# Fitting a nanobody to a PemK/MazF toxin

The surface this nanobody covers is rich in positive charge. It belongs to a PemK/MazF family toxin from a type II toxin-antitoxin system in Planctomycetota. Its strands present arginine and lysine alongside hydrophobic leucines, while a helix and adjoining loop add another arginine and an isoleucine.

Target sequence: MPSTTTCKTGDVVLVRFPFTDLTTHKRRPVLVVSPNEFSARHGDIVIVPLTSRAQGREFQLDKWREAGLINPTWLKALIATVAESLVEKRLGSLHPKDEGKVASVLGTLIEAKFIG

Starting nanobody: QVQLQESGGGLVQAGGSLRLSCAVSGITFSNSNMYWYRQAPGKQRELVAIIFINGSTDYADSAKGRFTISRDNTKNTVYLQMDNLKPEDTAVYYCNAFYDMRDYWGQGTQVTVSS

Modelled complex:
Amino acid sequence: MPSTTTCKTGDVVLVRFPFTDLTTHKRRPVLVVSPNEFSARHGDIVIVPLTSRAQGREFQLDKWREAGLINPTWLKALIATVAESLVEKRLGSLHPKDEGKVASVLGTLIEAKFIG
Amino acid sequence: QVQLQESGGGLVQAGGSLRLSCAVSGITFSNSNMYWYRQAPGKQRELVAIIFINGSTDYADSAKGRFTISRDNTKNTVYLQMDNLKPEDTAVYYCNAFYDMRDYWGQGTQVTVSS
């Protein structure tokens, strides 16, 4: 019987194998940035990894505790698509006050001419 | 030393109610998301309910409307109120804490629902 851990845009979730940042971490908290429609259609989610290793101040969540994290937490400037089946747990949800920081990070990753 | 101890299981008639408790020590309980899972014989362990550190909750479809998760941070205890129990709810129920990137599990408590 499959376990149903449903993910929504803005969820903070734990995933098994986010090796895209060249670390050996087996499980990593990540932020879901894909629309719910994308997940329903593809069985995948687009994520931004989260880290307790300090990055620039502009990447630090102001409301990390309210998002389900117990340490000061930064967005990594990295984006990936992963299968929704790799999600192990829901940890919380991004606080609305941090949405602007997420938008800023995504804007540093994707050249504007490639966004319609 | 982290310990999770479930209690409140037992035998109950269909339509009845039980309240499970899980007492937690050895971690900062108010910083832990708390989960209830269950496992019926021959089946995979499945999530039943979540209560997050901010107090919000979520439920598996099979539990919605019948089960209520709650927590008391002053007693370091999470609860699962189970109402309108059905034979298919028969399982070992496990308390799980997620704290500082680690999972901690109780040993489980048996719930048996007779028809």
């Amino acid at each position: 019987m499959p376990s149903t851990t449903t993910c929504k845009t803005g969820d903070v979730v734990l995933v098994r194998f986010p090796f895209t940042d060249l670390t050996t971490h087996k499980r990593r908290p990540v932020l879901v940035v894909s629309p719910n429609e994308f997940s329903a259609r593809h069985g995948d989610i687009v994520i931004v990894p989260l880290t307790s290793r300090a990055q620039g101040r502009e990447f630090q969540l102001d409301k990390w505790r309210e998002a389900g994290l117990i340490n000061p937490t930064w967005l990594k400037a990295l984006i990936a698509t992963v299968a929704e089946s790799l999600v192990e747990k829901r940890l919380g949800s991004l606080h609305p006050k941090d949405e602007g920081k997420v938008a800023s990070v995504l804007g540093t990753l994707i050249e504007a001419k490639f966004i319609g | 030393q982290v310990q999770l101890q479930e209690s409140g299981g037992g035998l109950v008639q269909a339509g009845g109610s039980l309240r499970l408790s899980c007492a937690v020590s050895g971690i900062t309980f108010s910083n832990s998301n708390m989960y209830w899972y269950r496992q019926a014989p021959g089946k995979q362990r499945e999530l039943v309910a979540i209560i997050f550190i901010n107090g919000s909750t979520d439920y598996a479809d099979s539990a919605k409307g019948r089960f209520t998760i709650s927590r008391d941070n002053t007693k370091n205890t999470v609860y699962l109120q189970m109402d309108n129990l059905k034979p298919e709810d028969t399982a070992v129920y496990y308390c799980n804490a997620f704290y500082d990137m680690r999972d901690y599990w109780g040993q489980g408590t048996q719930v048996t629902v007779s028809s």

Residues are numbered sequentially along each chain, rather than by an antibody scheme. Initially, the nanobody's third binding loop, CDR3, meets the toxin's Leu14, Arg27, Lys89 and Leu91. CDR1 and CDR2 cover the toxin's strand from Lys89 to Gly92 and reach its Arg65, Gly68 and Ile70.

All structures and outcomes here are computed predictions, untested by experiment.

## 1. I53Y, Y99V, R102W and D103W

These four swaps are predicted to weaken binding greatly. In the starting design, Ile53 rests against the toxin's Arg65 and Gly68, and Asp103 forms salt bridges with its Arg27 and Lys89. The variant has no reliable placement. Trading that negative charge for a bulky ring is one plausible cause, and the starting design remains the running best.

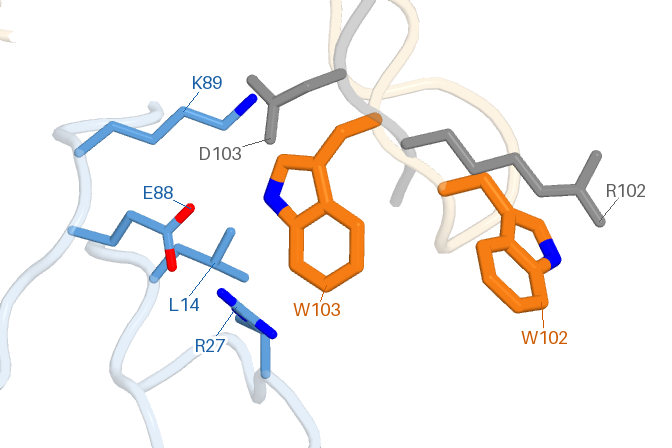
D103W and R102W, with old side chains in gray, new ones in orange and the toxin's Leu14, Arg27, Glu88 and Lys89 in blue. Each close-up shows one of several predicted models, with close polar atoms joined by dashes; the description keeps to bonds found in a majority of the models.

## 2. N33D

With N33D in CDR1, the nanobody is predicted to bind more weakly. Asn33 hydrogen-bonds to the backbone of the toxin's Leu91. Asp33, in an altered pose, instead pairs with the toxin's Arg27 and lies near its negatively charged Glu88. Aspartate lacks asparagine's hydrogen-bond donor, and the new salt bridge apparently cannot offset the lost bond and nearby repulsion.

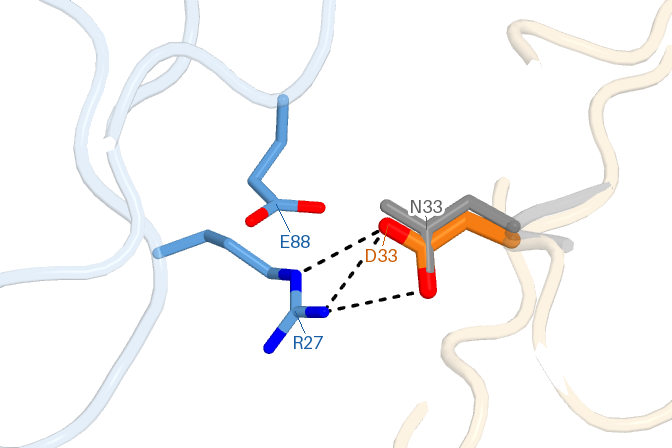
N33D beside the toxin's Arg27 and Glu88, with the old binder laid onto the new pose.

## 3. Y99N

The CDR3 swap Y99N is predicted to strengthen binding, and this variant becomes the running best. Neither tyrosine nor asparagine keeps a consistent hold on the toxin here, so the contacts do not explain the gain.

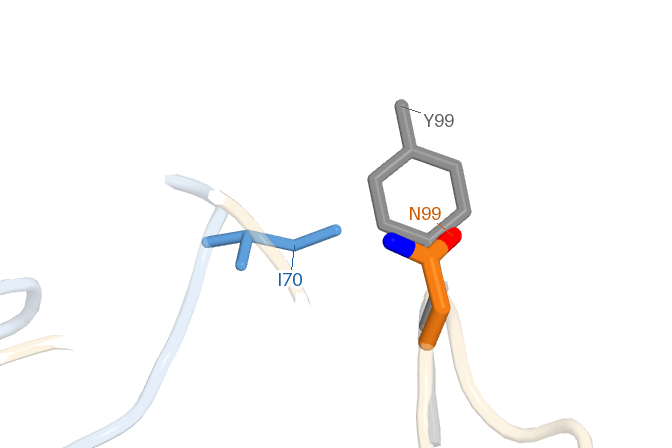
Y99N shown with the toxin's Ile70.

## 4. F98Y

Adding a hydroxyl through F98Y is predicted to weaken binding, so the swap is dropped. Either CDR3 ring sits against the toxin's Leu14, Lys89 and Leu91. Elsewhere, the binder's Ile50 gains contact with the toxin's Arg90, while the backbone of the binder's Ser30 loses a hydrogen bond to the toxin's Arg65. The cost may therefore be indirect.

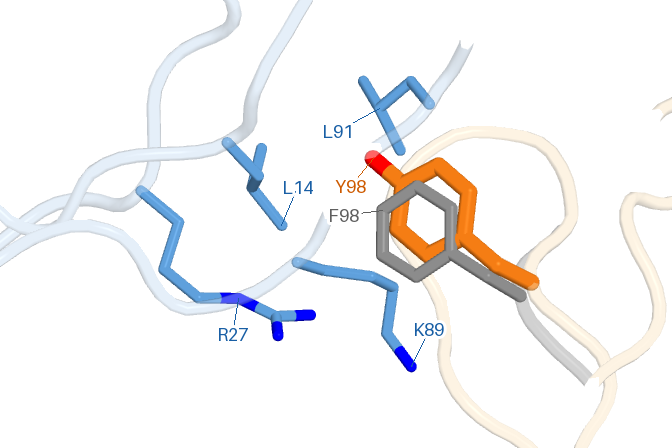
F98Y among the toxin's Leu14, Arg27, Lys89 and Leu91.

## 5. S30A, Y35R, I53R and F98G

This variant is predicted to bind much more weakly, and no dependable complex emerges. In the running best, Tyr35 and Phe98 both lean on the toxin's Lys89, and Tyr35 also hydrogen-bonds to its Arg90 backbone. Removing both rings while bringing two arginines toward a positive surface probably harms both shape and charge matching.

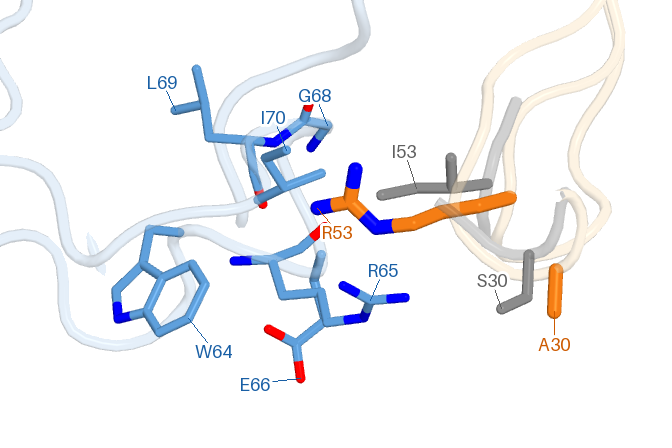
I53R and S30A laid onto the earlier pose, near the toxin's Arg65, Glu66, Gly68 and Ile70.

## 6. N31D, M34V, D100N and M101L

Together, these swaps are predicted to strengthen binding, and all four enter the running best. In CDR1, Asp31 turns a hydrogen bond with the toxin's Arg65 into a salt bridge while staying against its Ile70. The binder's Asn100 touches that same isoleucine, as Asp100 does before the swap, and position 34 has no lasting contact either way.

In CDR3, Met101's packing against the toxin's Leu14, Arg27 and Pro29 gives way to a hydrogen bond from Leu101's backbone to that arginine. The new charge pair is an appealing explanation, but no swap is tested alone.

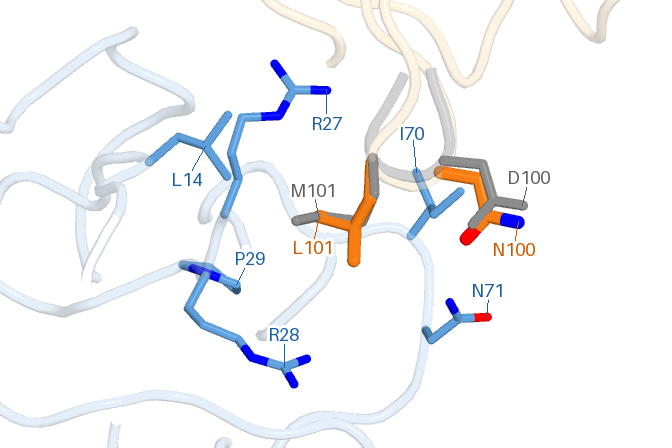
M101L and D100N with the toxin's Leu14, Arg27, Pro29 and Ile70.

## 7. N33S, I53A, L101F and D103S

Much weaker binding is predicted for this combination, whose position on the toxin is uncertain. Serine cannot reproduce Asp103's salt bridges to the toxin's Arg27 and Lys89, and at position 33 it may be too short to reach the toxin's Leu91 backbone. Alanine also offers less surface than Ile53 to the toxin's Gly68.

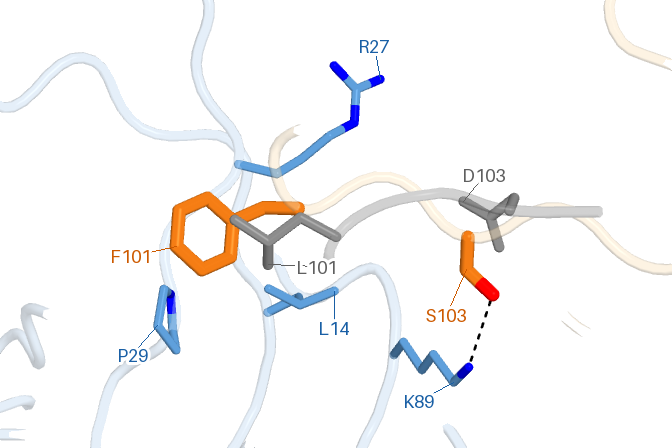
L101F and D103S alongside the toxin's Leu14, Arg27, Pro29 and Lys89.

## 8. N96L, F98Y and R102K

Carrying these three CDR3 swaps, the nanobody is predicted to bind more tightly and becomes the running best. Asn96's hydrogen bond to the toxin's Lys89 is replaced by packing from Leu96, and the binder's Tyr37 also loses its bond to that lysine. Lysine has a long hydrocarbon stem, which may suit a leucine neighbour.

Tyr98 keeps phenylalanine's partners, and Lys102, like the arginine it replaces, only grazes the toxin's Arg27. Since F98Y alone is unfavorable in variant 4, either its companions outweigh it or its effect depends on the surrounding sequence.

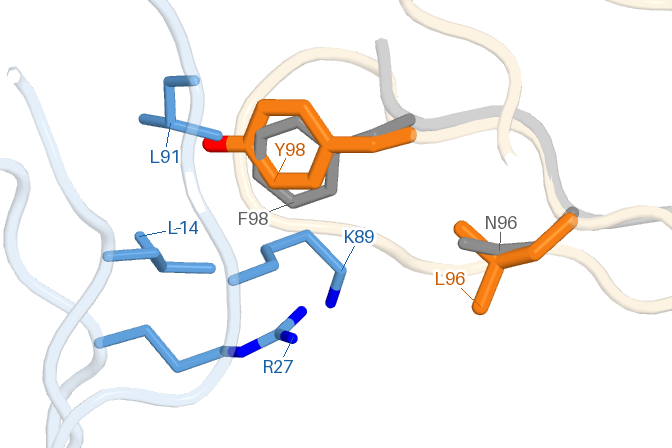
F98Y and N96L with the toxin's Leu14, Arg27, Lys89 and Leu91.

## 9. D31G, F52Y and Y98F

This trio is predicted to weaken binding sharply. Both rings keep their partners, with position 52 in CDR2 still covering the toxin's Arg90, Leu91 and Gly92. Gly31, however, loses the salt bridge to the toxin's Arg65 and scarcely reaches its Ile70. The binder's Ser30 and Ile53 let go of that arginine too, suggesting that the damage centres there.

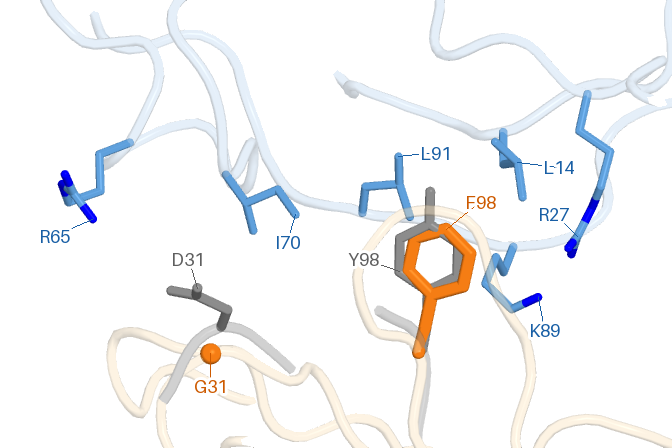
Y98F and D31G with the toxin's Leu14, Arg65, Ile70, Lys89 and Leu91.

## 10. Y35Q, F52I, I53S and Y98V

The resulting nanobody is predicted to bind far more weakly and cannot be placed reliably. In the running best, Tyr35, Phe52 and Tyr98 together cover the toxin's strand from Lys89 to Gly92. Smaller side chains probably cannot replace those broad aromatic faces, and Ser53 gives up hydrophobic bulk as well.

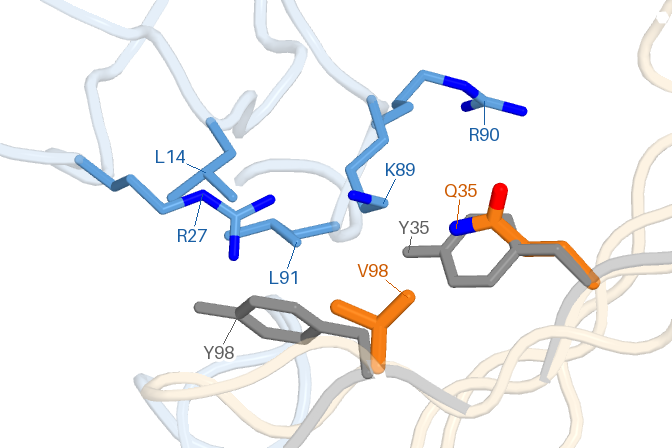
Y98V and Y35Q laid onto the earlier pose, beside the toxin's Leu14, Lys89, Arg90 and Leu91.

## 11. S30K, D31I, N100R and D103T

A large loss of binding is predicted with these swaps, and no clear pose remains. They remove Asp31's salt bridge to the toxin's Arg65 and Asp103's bridges to its Arg27 and Lys89. They also add two positive side chains, so attraction to this surface plausibly turns into repulsion.

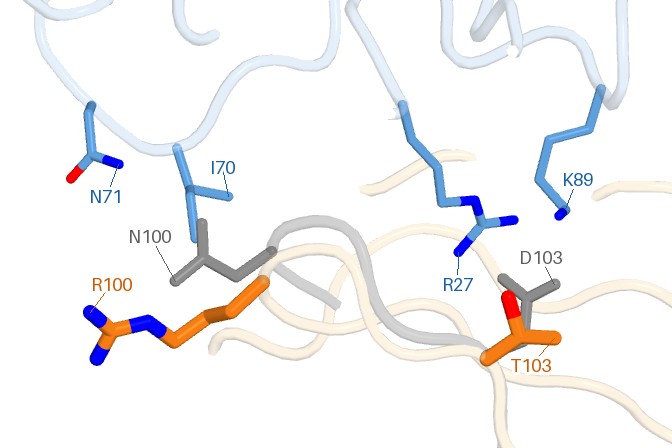
D103T and N100R laid onto the earlier pose, with the toxin's Arg27, Ile70, Asn71 and Lys89.

## 12. N33G, L96V and Y98M

These swaps are predicted to weaken binding substantially. Glycine removes the side chain that bonds to the toxin's Leu91 backbone, valine shortens the one against its Lys89, and methionine replaces a flat ring with a flexible chain. Any of these might loosen the fit, but the modelled complex is too uncertain to say which.

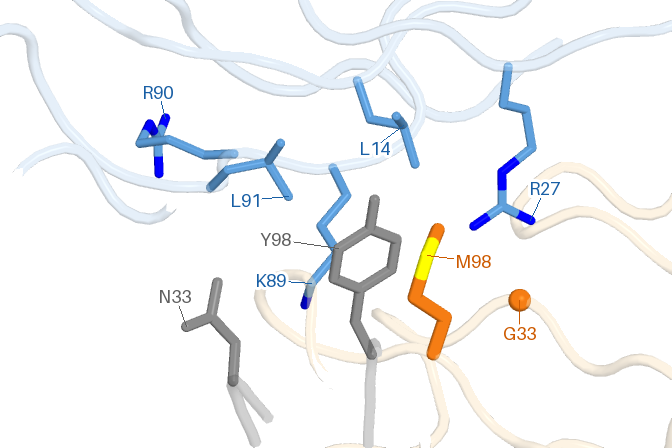
Y98M and N33G near the toxin's Leu14, Lys89, Arg90 and Leu91.

## 13. N33Y, D58G, L96N and Y98F

Here the nanobody is predicted to bind much more weakly, with no trustworthy placement. Asn96 and Phe98 restore residues that support a defined interface in earlier designs, which casts more suspicion on the other swaps. Tyr33 may crowd the toxin's Leu91 backbone, while Gly58 cannot make Asp58's salt bridge to the toxin's Arg90.

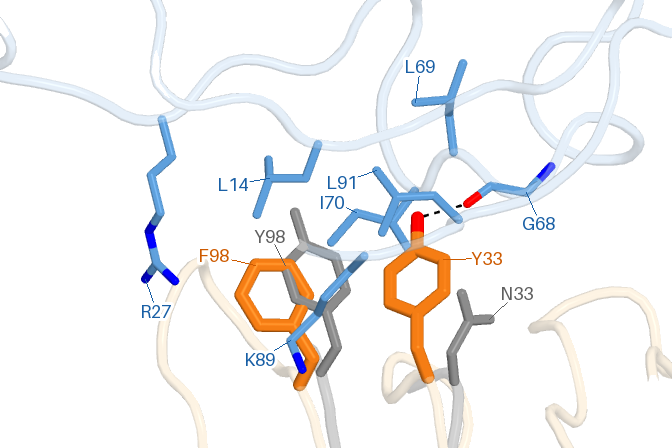
Y98F and N33Y with the toxin's Leu14, Gly68, Ile70, Lys89 and Leu91.

## 14. D58W

On its own, D58W in CDR2 is predicted to weaken binding severely. Asp58 lies against the toxin's Arg90 and pairs with its charge, whereas the tryptophan variant finds no convincing pose. This isolates position 58 as sensitive, though lost charge and added bulk could each be responsible.

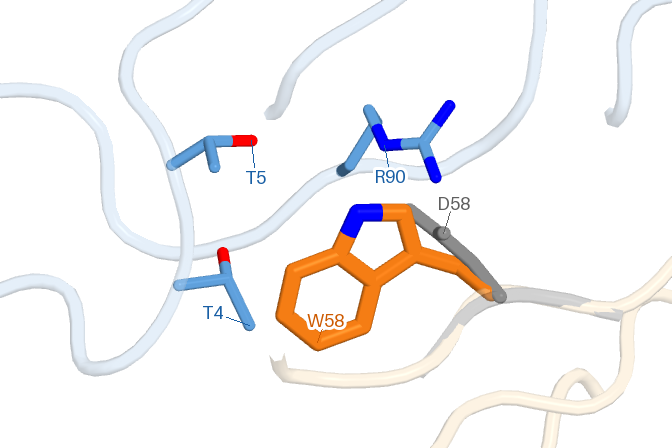
D58W laid onto the earlier pose, beside the toxin's Thr4, Thr5 and Arg90.

## 15. I53Q

The I53Q variant is predicted to bind far more weakly. Ile53 in CDR2 touches the toxin's Arg65 and Gly68, but glutamine keeps only the glycine contact. The binder's Ser30 also loses its backbone hydrogen bond to that arginine. A branched hydrophobic side chain may help hold the arginine where CDR1 can reach it.

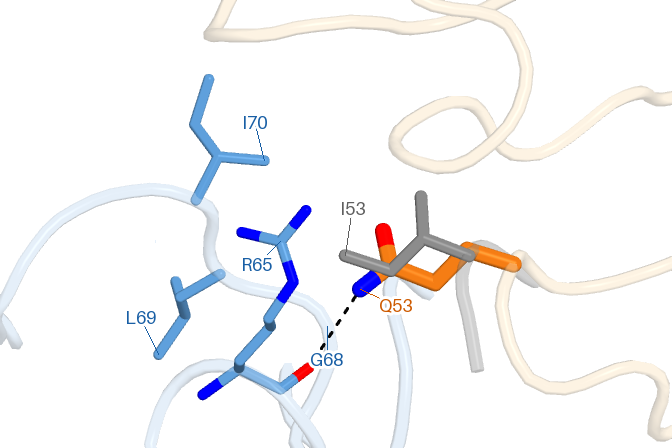
I53Q next to the toxin's Arg65, Gly68, Leu69 and Ile70.

## 16. I53N, Y98V and L101N

Combining these swaps is predicted to weaken binding greatly, leaving the pose unresolved. Polar asparagines replace Ile53, against the toxin's Arg65 and Gly68, and Leu101, against its Arg27. Valine removes the ring over the toxin's Leu14, Lys89 and Leu91. Lost hydrophobic packing is a reasonable, though unproven, explanation.

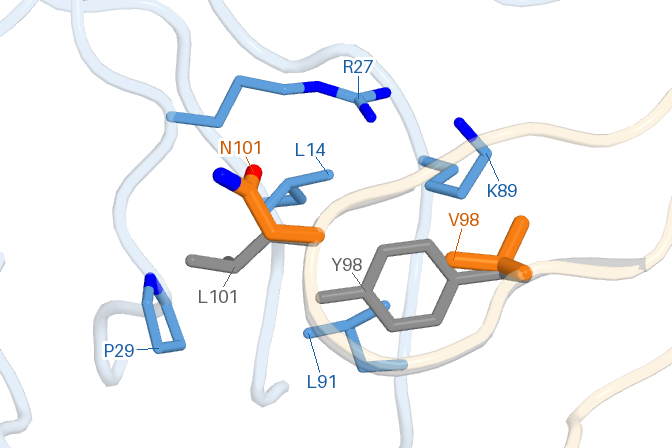
L101N and Y98V laid onto the earlier pose, with the toxin's Leu14, Arg27, Pro29, Lys89 and Leu91.

## What this toxin wants from a binder

The overall best is variant 8, which carries N31D, M34V, N96L, F98Y, Y99N, D100N, M101L and R102K. It is predicted to bind much more tightly than the starting nanobody, with a confidently modelled interface.

Final sequence: QVQLQESGGGLVQAGGSLRLSCAVSGITFSDSNVYWYRQAPGKQRELVAIIFINGSTDYADSAKGRFTISRDNTKNTVYLQMDNLKPEDTAVYYCLAYNNLKDYWGQGTQVTVSS

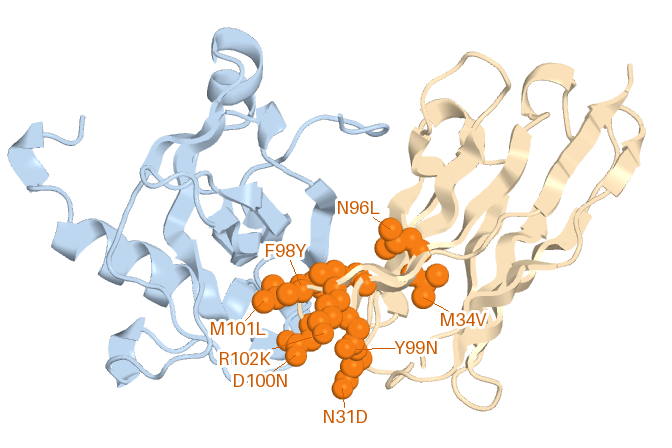
The whole final complex, with the toxin in pale blue, the nanobody in pale orange and side chains that differ from the start as orange spheres.

The predictions favor acidic side chains placed against the toxin's positive ones: the binder's Asp31 at Arg65, its Asp58 at Arg90, and its Asp103 at Arg27 and Lys89. Placement matters, because at binder position 33 a neutral asparagine bonded to the toxin's backbone fares better than aspartate.

They also favor close packing. The best design has aromatic rings at positions 35, 52 and 98 over the toxin's strands, and hydrophobic Ile53, Leu96 and Leu101 against the toxin's Arg65, Lys89 and Arg27, respectively. Ile53 has the support of a single swap, while the case for the others rests on combined changes.

The changes to avoid, by these predictions, are a polar side chain at binder position 53, tryptophan at 58, and combinations that strip away the rings, remove the paired aspartates or add positive charge facing this already positive surface.